Editing a nanobody against a treble clef zinc finger protein

The target is a treble clef zinc finger domain-containing protein from an uncultured Eubacteriales bacterium, and the sequence may represent just one domain. The binder is a nanobody.

Target sequence: MKISFYQHCVSTGREWLLEQWDTVKNGENTPHNVGKTSSRLIWWKCEVCGYSWQTMAVSRSKGTGCPECNRRRLMEKQQSRAKARERPRRQAAKPVPEQVHDN

Starting nanobody: QVQLQESGGGLVQPGGSLRLSCAASGLTFSPFSMSWYRQAPGKERELVATTYRNFPETQYADSVKGRFTISRDNAKNTVSLQMNSLKPEDTAVYYCNLRVRDYYGYYEYWGQGTQVTVSS

Folding the sequences together gives this model.
């Protein structure tokens, strides 16, 4: 039996992906009727930054994240390196648990 | 710094009710998931209930369906568990769990726990 995208998200603790599913733009495609390995292009809306994009359900199942959040994080990392070369100022607390992806 | 404060635990007779509450401070973003777990002595921690920020589905352990109700107040970052028809097997330490996403990643937070004791 093919596992749905919904079942995949719940079983892996990644239910934020369900929040990003744009039900209006996706119409008849739902997390329950699209498989976790589907190459069907799905509309997503990031619940953190509001960015909207389209990519395959399987790509999300494999761990791709919001392109805009990834871009912002990389920009801030570059700014922190430039500032650290000028003068170190602070110690950031480590996030727990960590899952940070560059796209 | 994120801090979770559980409250509402205590001693109760079988058939009684308790309402647990968990309030979070220091959060920059609303949790996408708020849950209650419990752990009885000598047992593994088990999921009791989960509620979500932006969709109506909830998850309940089979052993508590129909007796427990989870709810959340997104404005206050508070999750509650109404526990009715309590049984001795509900005796455990109950833990609040929050899962948060922000621009930098994914975070999971646990409370210190609150004891629930249902005496026969």

The target site is largely helical, taking in Y6, E15, W16, L18, E19 and T23 on one side and C69, R72, R73 and E76 on the other, along with loop residues P31, H32, E47 and V48. The nanobody approaches mainly through its CDR2 and CDR3 loops. Numbering runs sequentially along each chain and follows no antibody scheme.

All structures and outcomes here are predicted by computation, with none checked by experiment. Each mutant is built on and compared with the parent, the best design up to that point. Edits are always in the nanobody, and target residues are identified as such.

Is F29->W/F32->G/Y103->R expected to increase affinity for the target? Yes, an increase is expected, and this mutant becomes the parent. In CDR1, position 29 makes no lasting contact before or after, while G32 gives up the ring that lay against target W16. In CDR3, R103 loses the tyrosine's contacts with target C69 and R72. The nanobody resettles, however, and the backbone of CDR2 residues 53 to 55 now hydrogen-bonds to target E19, replacing side-chain bonds. That new seating may explain the gain, though no single edit can be credited.

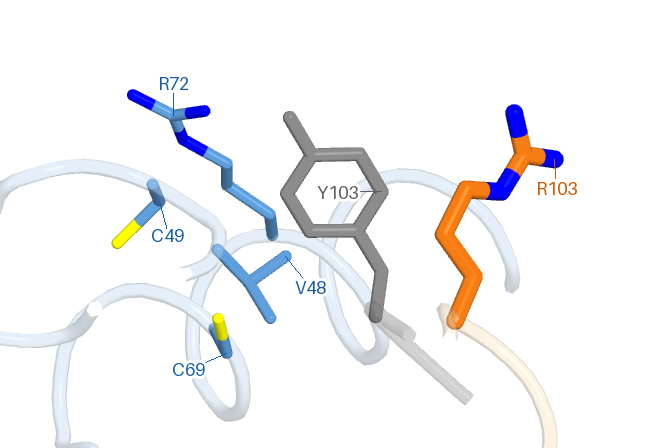
Y103->R near target V48, C69 and R72, with the old side chain gray, the new one orange and target residues blue. In every panel, a dashed line is a polar contact in that particular model; the text goes by what most predictions agree on, which may be fewer bonds.

Is Y52->F/N54->T worth synthesizing for tighter binding? Likely so: predicted binding improves, and both CDR2 edits carry forward. F52 rests against target E15, L18 and E19 as the tyrosine did, suggesting that the hydroxyl is dispensable. T54 keeps the backbone hydrogen bond to target E19 and adds bonds to that residue's backbone and side chain. Its short, hydroxyl-bearing side chain seems well placed for this.

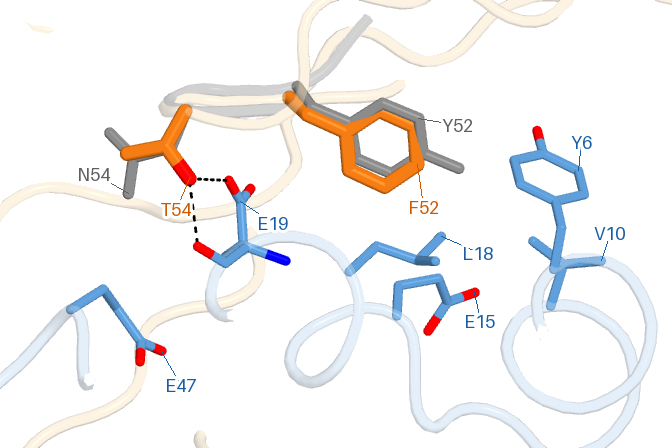
Y52->F/N54->T beside target E15, L18 and E19.

Is F52->N/P56->K/E57->L bad news for binding? Yes, predicted binding suffers badly, and the parent stays. In the parent's CDR2, F52 covers target E15, L18 and E19, P56 meets target T23, and E57 hydrogen-bonds to target H32. The mutant cannot be placed reliably, so its contacts are unknown. Losing the ring, the proline's rigidity or the hydrogen bond could each contribute.

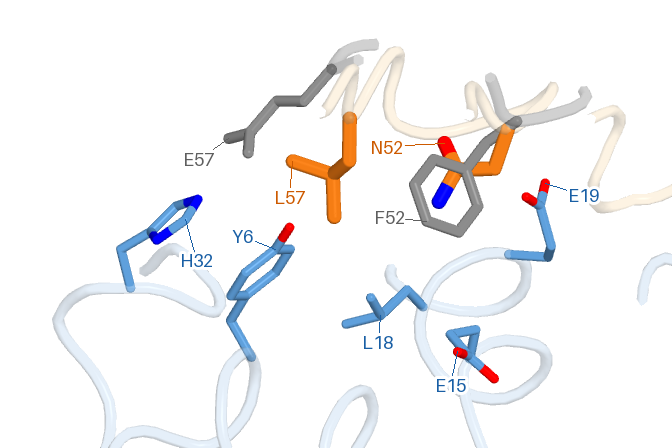
F52->N and E57->L with target E15, L18, E19 and H32.

What is the call on F52->L/E57->S/Y106->D: keep, cut or indifferent? Cut; modelled binding worsens greatly. The nanobody adopts another orientation, in which L52 retains only target E19, S57 no longer holds target H32, and D106 in CDR3 leaves target W16. Smaller side chains probably cover these surfaces poorly, and aspartate is an unlikely partner for a tryptophan ring.

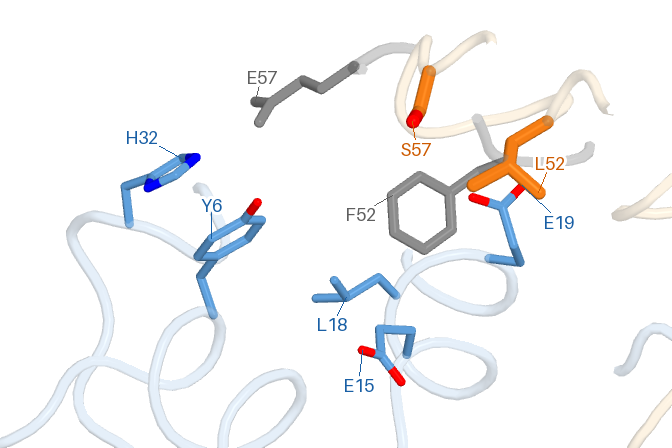
F52->L and E57->S with target E15, L18, E19 and H32.

Is F55->S/Y106->R expected to raise affinity? No; a large decrease is expected. The parent's F55, in CDR2, nestles among target Y6, L18 and P31, while Y106 leans on target W16. No dependable arrangement emerges for the mutant. Serine is presumably too small and polar for the first patch, and arginine brings a charge to the second.

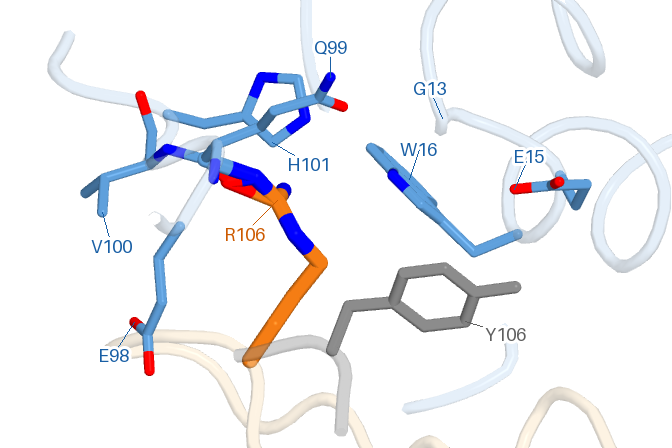
Y106->R near target E15, W16 and Q99.

Does R53->E/Y106->I merit making? Probably yes; it is predicted to bind better and takes over as parent. In CDR2, E53 keeps the backbone hydrogen bond to target E19, but loses arginine's bond to the backbone of target E47 and puts a negative charge near E19. I106 preserves the contact with target W16. The nanobody moves, bringing R103 against target C69 and R72, while W29 parts from target V48 and R99 loses its salt bridge to target E15. The better CDR3 fit may outweigh these costs, but the contacts do not show which edit helps.

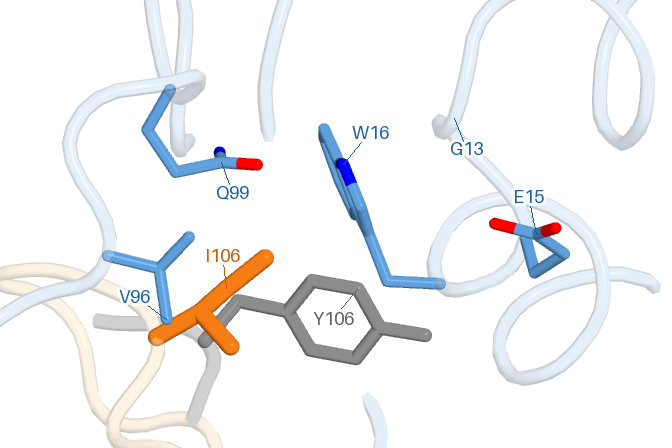
Y106->I near target E15, W16 and V96.

Does R99->H/R103->D/Y107->E spell trouble? Yes, computed binding falls steeply, and the mutant's position on the target is uncertain. Of these CDR3 residues, R99 only grazes target E15 in the parent, and Y107 has no regular partner. R103, however, lies along target C69 and R72, bonds to target R73 through its backbone and forms a salt bridge with target E76. Aspartate would shorten that reach and reverse the charge, making it the likeliest culprit.

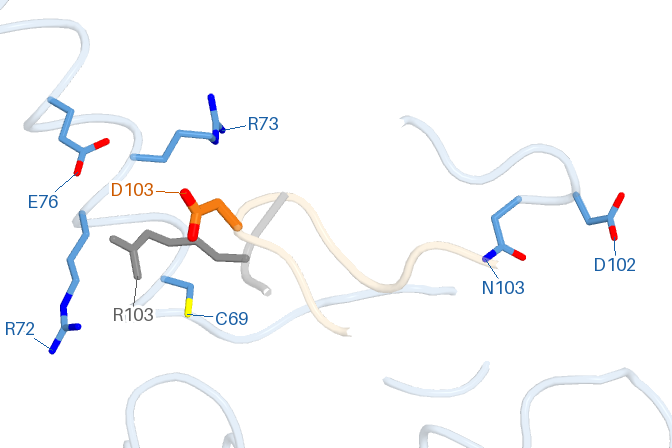
R103->D beside target C69, R72, R73 and E76.

Keep, cut or indifferent on F52->Y/E53->R/R103->Y? Cut; predicted binding is far weaker. Each edit restores a starting residue. Y52 touches target E15 but not L18 or E19, and R53 trades the backbone bond to target E19 for a salt bridge. Y103 makes extensive contact with target C69, R72, R73 and E76, though it cannot form a salt bridge. P56 also leaves target T23. The looser CDR2 fit may matter more than the contacts CDR3 gains.

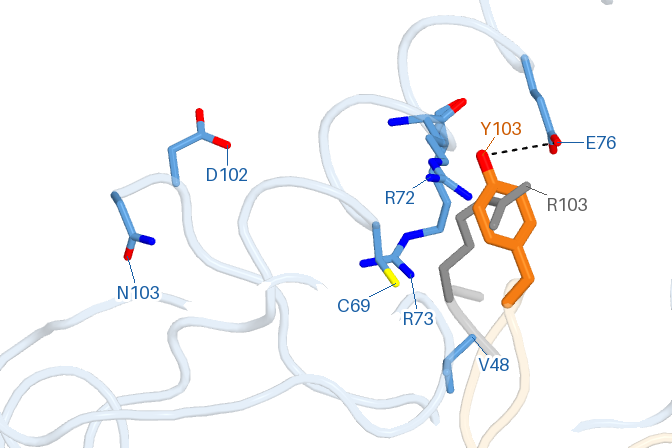
R103->Y beside target C69, R72, R73 and E76.

Should F52->A/R101->Y be expected to strengthen binding? No; a sharp drop is expected, with no trustworthy model of the complex. Alanine removes the ring that covers target E15, L18 and E19. In CDR3, the parent's R101 runs along target W16 and V48 and pairs with target E47. Tyrosine might supply nonpolar surface there, but it lacks the charge.

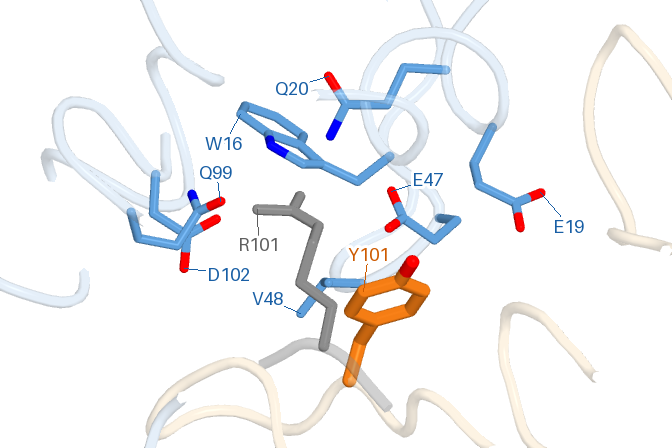
R101->Y near target W16, E47 and V48, with the mutant overlaid on the parent's pose.

Is S33->Y/F55->I/R103->D a good candidate for synthesis? No, it probably binds much worse, and the modelling leaves its placement unresolved. S33 in CDR1 merely brushes target E19, so tyrosine could crowd that area. Isoleucine lacks the flat ring that F55 sets against target Y6, L18 and P31, and D103 again exchanges target E76's positive partner for a negative one.

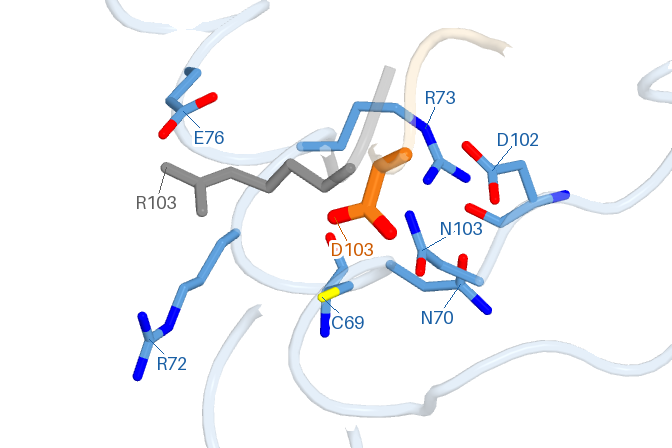
R103->D near target R72, R73 and E76, with the mutant overlaid on the parent's pose.

Is F52->V/E53->L bad news? Yes, binding is predicted to suffer heavily, and no convincing complex results. Valine is nonpolar but probably too short to span target E15, L18 and E19 as F52 does. Leucine removes the like-charge pairing of E53 with target E19, yet any benefit from that is not enough to rescue the pair.

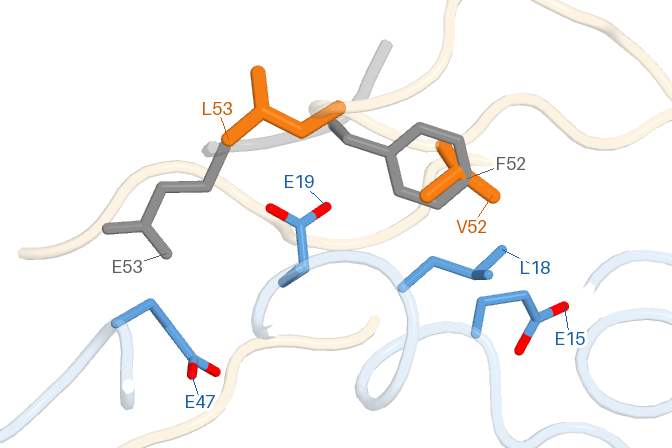
F52->V/E53->L with target E15, L18, E19 and E47.

How should S33->N/F52->Y/R101->Y be called? Cut; computed binding worsens markedly, with no reliable fit to inspect. N33 enlarges a residue at the edge of target E19, Y52 restores the hydroxyl near target E15 and L18, and Y101 forfeits the salt bridge to target E47. Earlier parents accommodated Y52, so the lost charge is the stronger suspect.

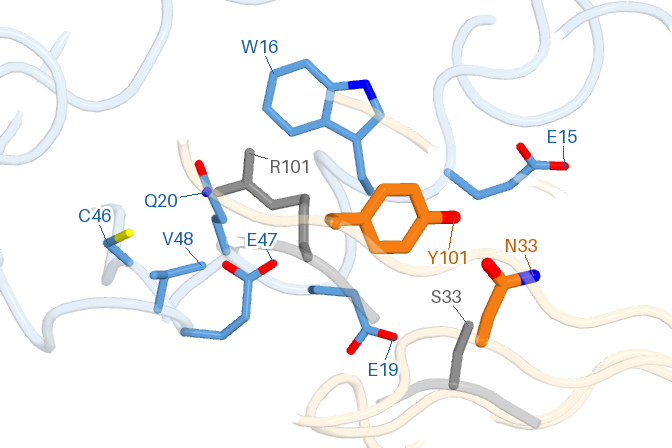
R101->Y and S33->N with target W16, E19, E47 and V48.

Is R99->Y/Y104->I expected to improve affinity? No; a large loss is expected, and where the mutant sits is unclear. Y99 puts a bulky ring where arginine only skims target E15. The parent's Y104, in CDR3, rests on target R73 and hydrogen-bonds to target E76. Isoleucine has neither the ring nor the hydroxyl, which may account for the loss.

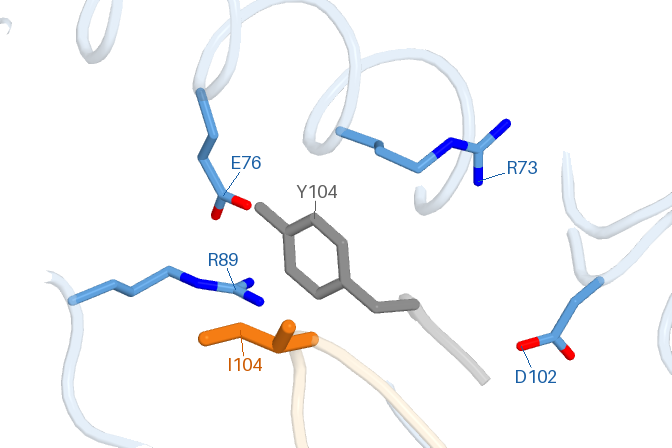
Y104->I near target R73 and E76, with the mutant overlaid on the parent's pose.

Would T54->G/G105->A/I106->Y be worth making? No, it likely binds far worse, and it finds no well-defined seat. Glycine removes T54's side-chain bonding to target E19 and may loosen CDR2. G105 has no persistent target contact, although alanine could restrict the CDR3 turn. Tyrosine at 106 met target W16 in earlier parents, as isoleucine does now, so it seems a less likely cause.

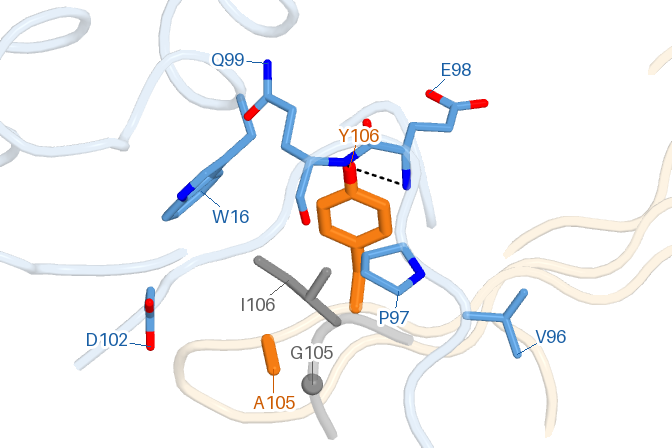
I106->Y and G105->A near target W16, V96 and Q99.

Is P56->H/D102->Y/R103->S unwelcome news? Yes, modelled binding declines severely, and the new contacts cannot be trusted. Histidine replaces the rigid proline against target T23, and tyrosine adds bulk in CDR3 where the nanobody's D102 just reaches target V48. Serine at 103 would neither stretch along target C69 and R72 nor form a salt bridge with target E76.

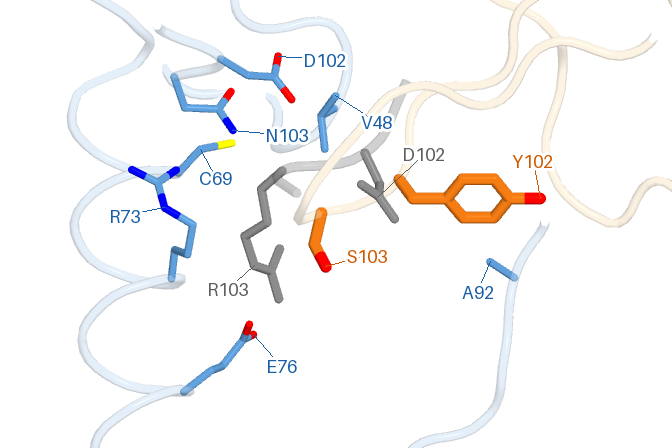
R103->S and D102->Y near target V48, C69, R73 and E76, with the mutant overlaid on the parent's pose.

What is the verdict on R101->F/Y107->D? Cut; predicted binding is much poorer, and the mutant's orientation is in doubt. Y107 has no stable contact to lose, though an effect on loop shape is possible. Phenylalanine could suit target W16 and V48, but it leaves target E47 without arginine's charge, which is the more evident cost.

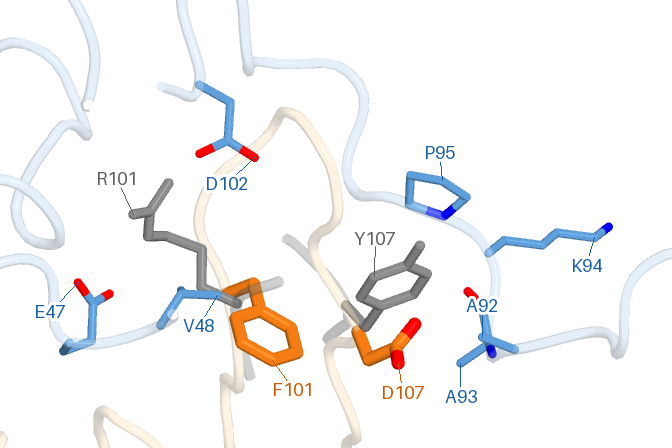
R101->F and Y107->D near target E47, V48 and P95, with the mutant overlaid on the parent's pose.

Is tighter binding expected from T54->V/F55->W/Y104->S? No; a major decrease is expected, without a credible bound structure. Valine resembles threonine but has no hydroxyl to offer target E19. Tryptophan may overfill the space among target Y6, L18 and P31. Serine keeps a hydroxyl at 104 but probably cannot cover target R73 or reach target E76.

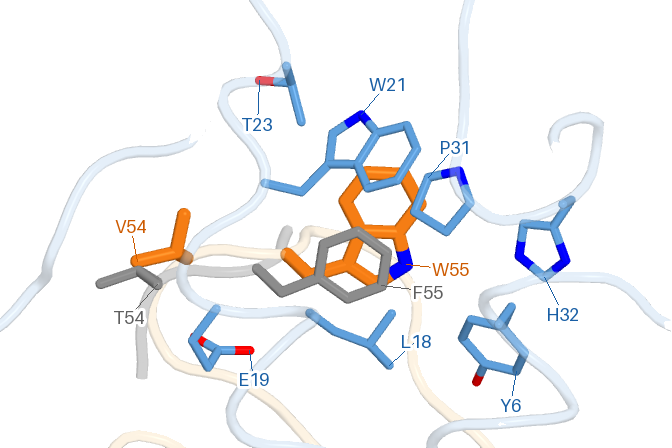
F55->W and T54->V with target Y6, L18, E19 and P31.

Is R101->H/Y109->I worth synthesizing? No, it probably binds far worse. H101 still touches target W16, but it loses target V48 and holds target E47 by a hydrogen bond in place of the salt bridge. Position 109 in CDR3 has no consistent contact either way. The nanobody slides, gaining a salt bridge from R99 to target E15 while R103 leaves target R72. Arginine's length and charge both appear useful at 101.

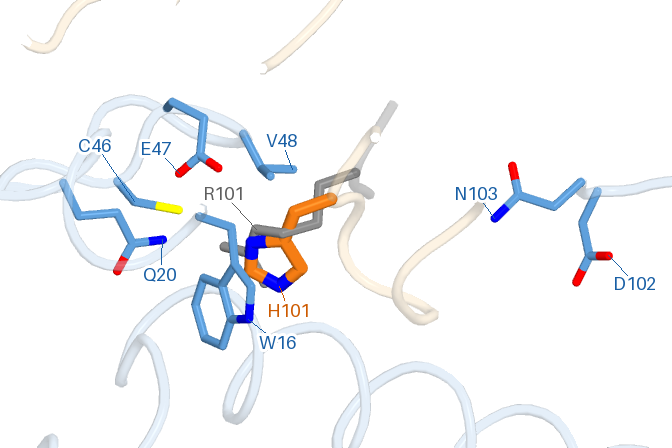
R101->H beside target W16, E47 and V48.

The best design overall is the parent established by R53->E/Y106->I. It carries F29->W/F32->G/Y52->F/R53->E/N54->T/Y103->R/Y106->I, has a confidently modelled interface and is predicted to bind far better than the start.

Final nanobody: QVQLQESGGGLVQPGGSLRLSCAASGLTWSPGSMSWYRQAPGKERELVATTFETFPETQYADSVKGRFTISRDNAKNTVSLQMNSLKPEDTAVYYCNLRVRDRYGIYEYWGQGTQVTVSS

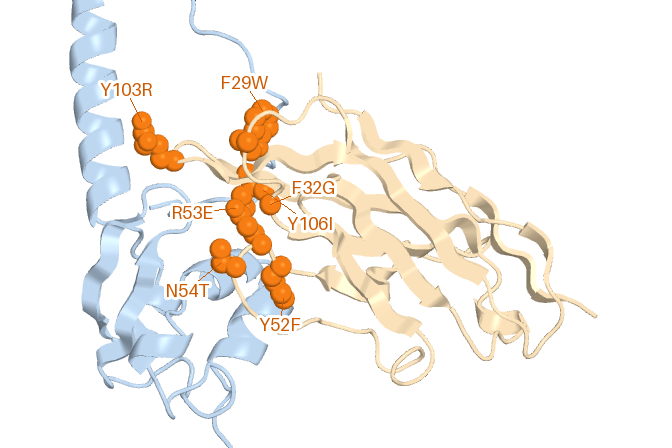
The whole final complex, with the target pale blue, the nanobody pale orange and the side chains that differ from the start shown as orange spheres.

The predictions favor a close CDR2 fit around target E19, held by backbone hydrogen bonds from positions 53 to 55 and a small hydroxyl-bearing residue at 54. They favor phenylalanine at 52 over target E15, L18 and E19, and at 55 among target Y6, L18 and P31, with P56 against target T23 and E57 bonded to target H32. In CDR3, they favor long, positive side chains at 101 and 103 for target E47 and E76, tyrosine at 104 for target R73 and E76, and an uncharged, hydrophobic residue at 106 for target W16.

The same predictions argue against shrinking 52, replacing the ring at 55, removing the positive charge at 101 or 103, or adding a charge at 106. Since every mutant combines edits, these preferences are inferred from groups of changes and remain tentative for any one position.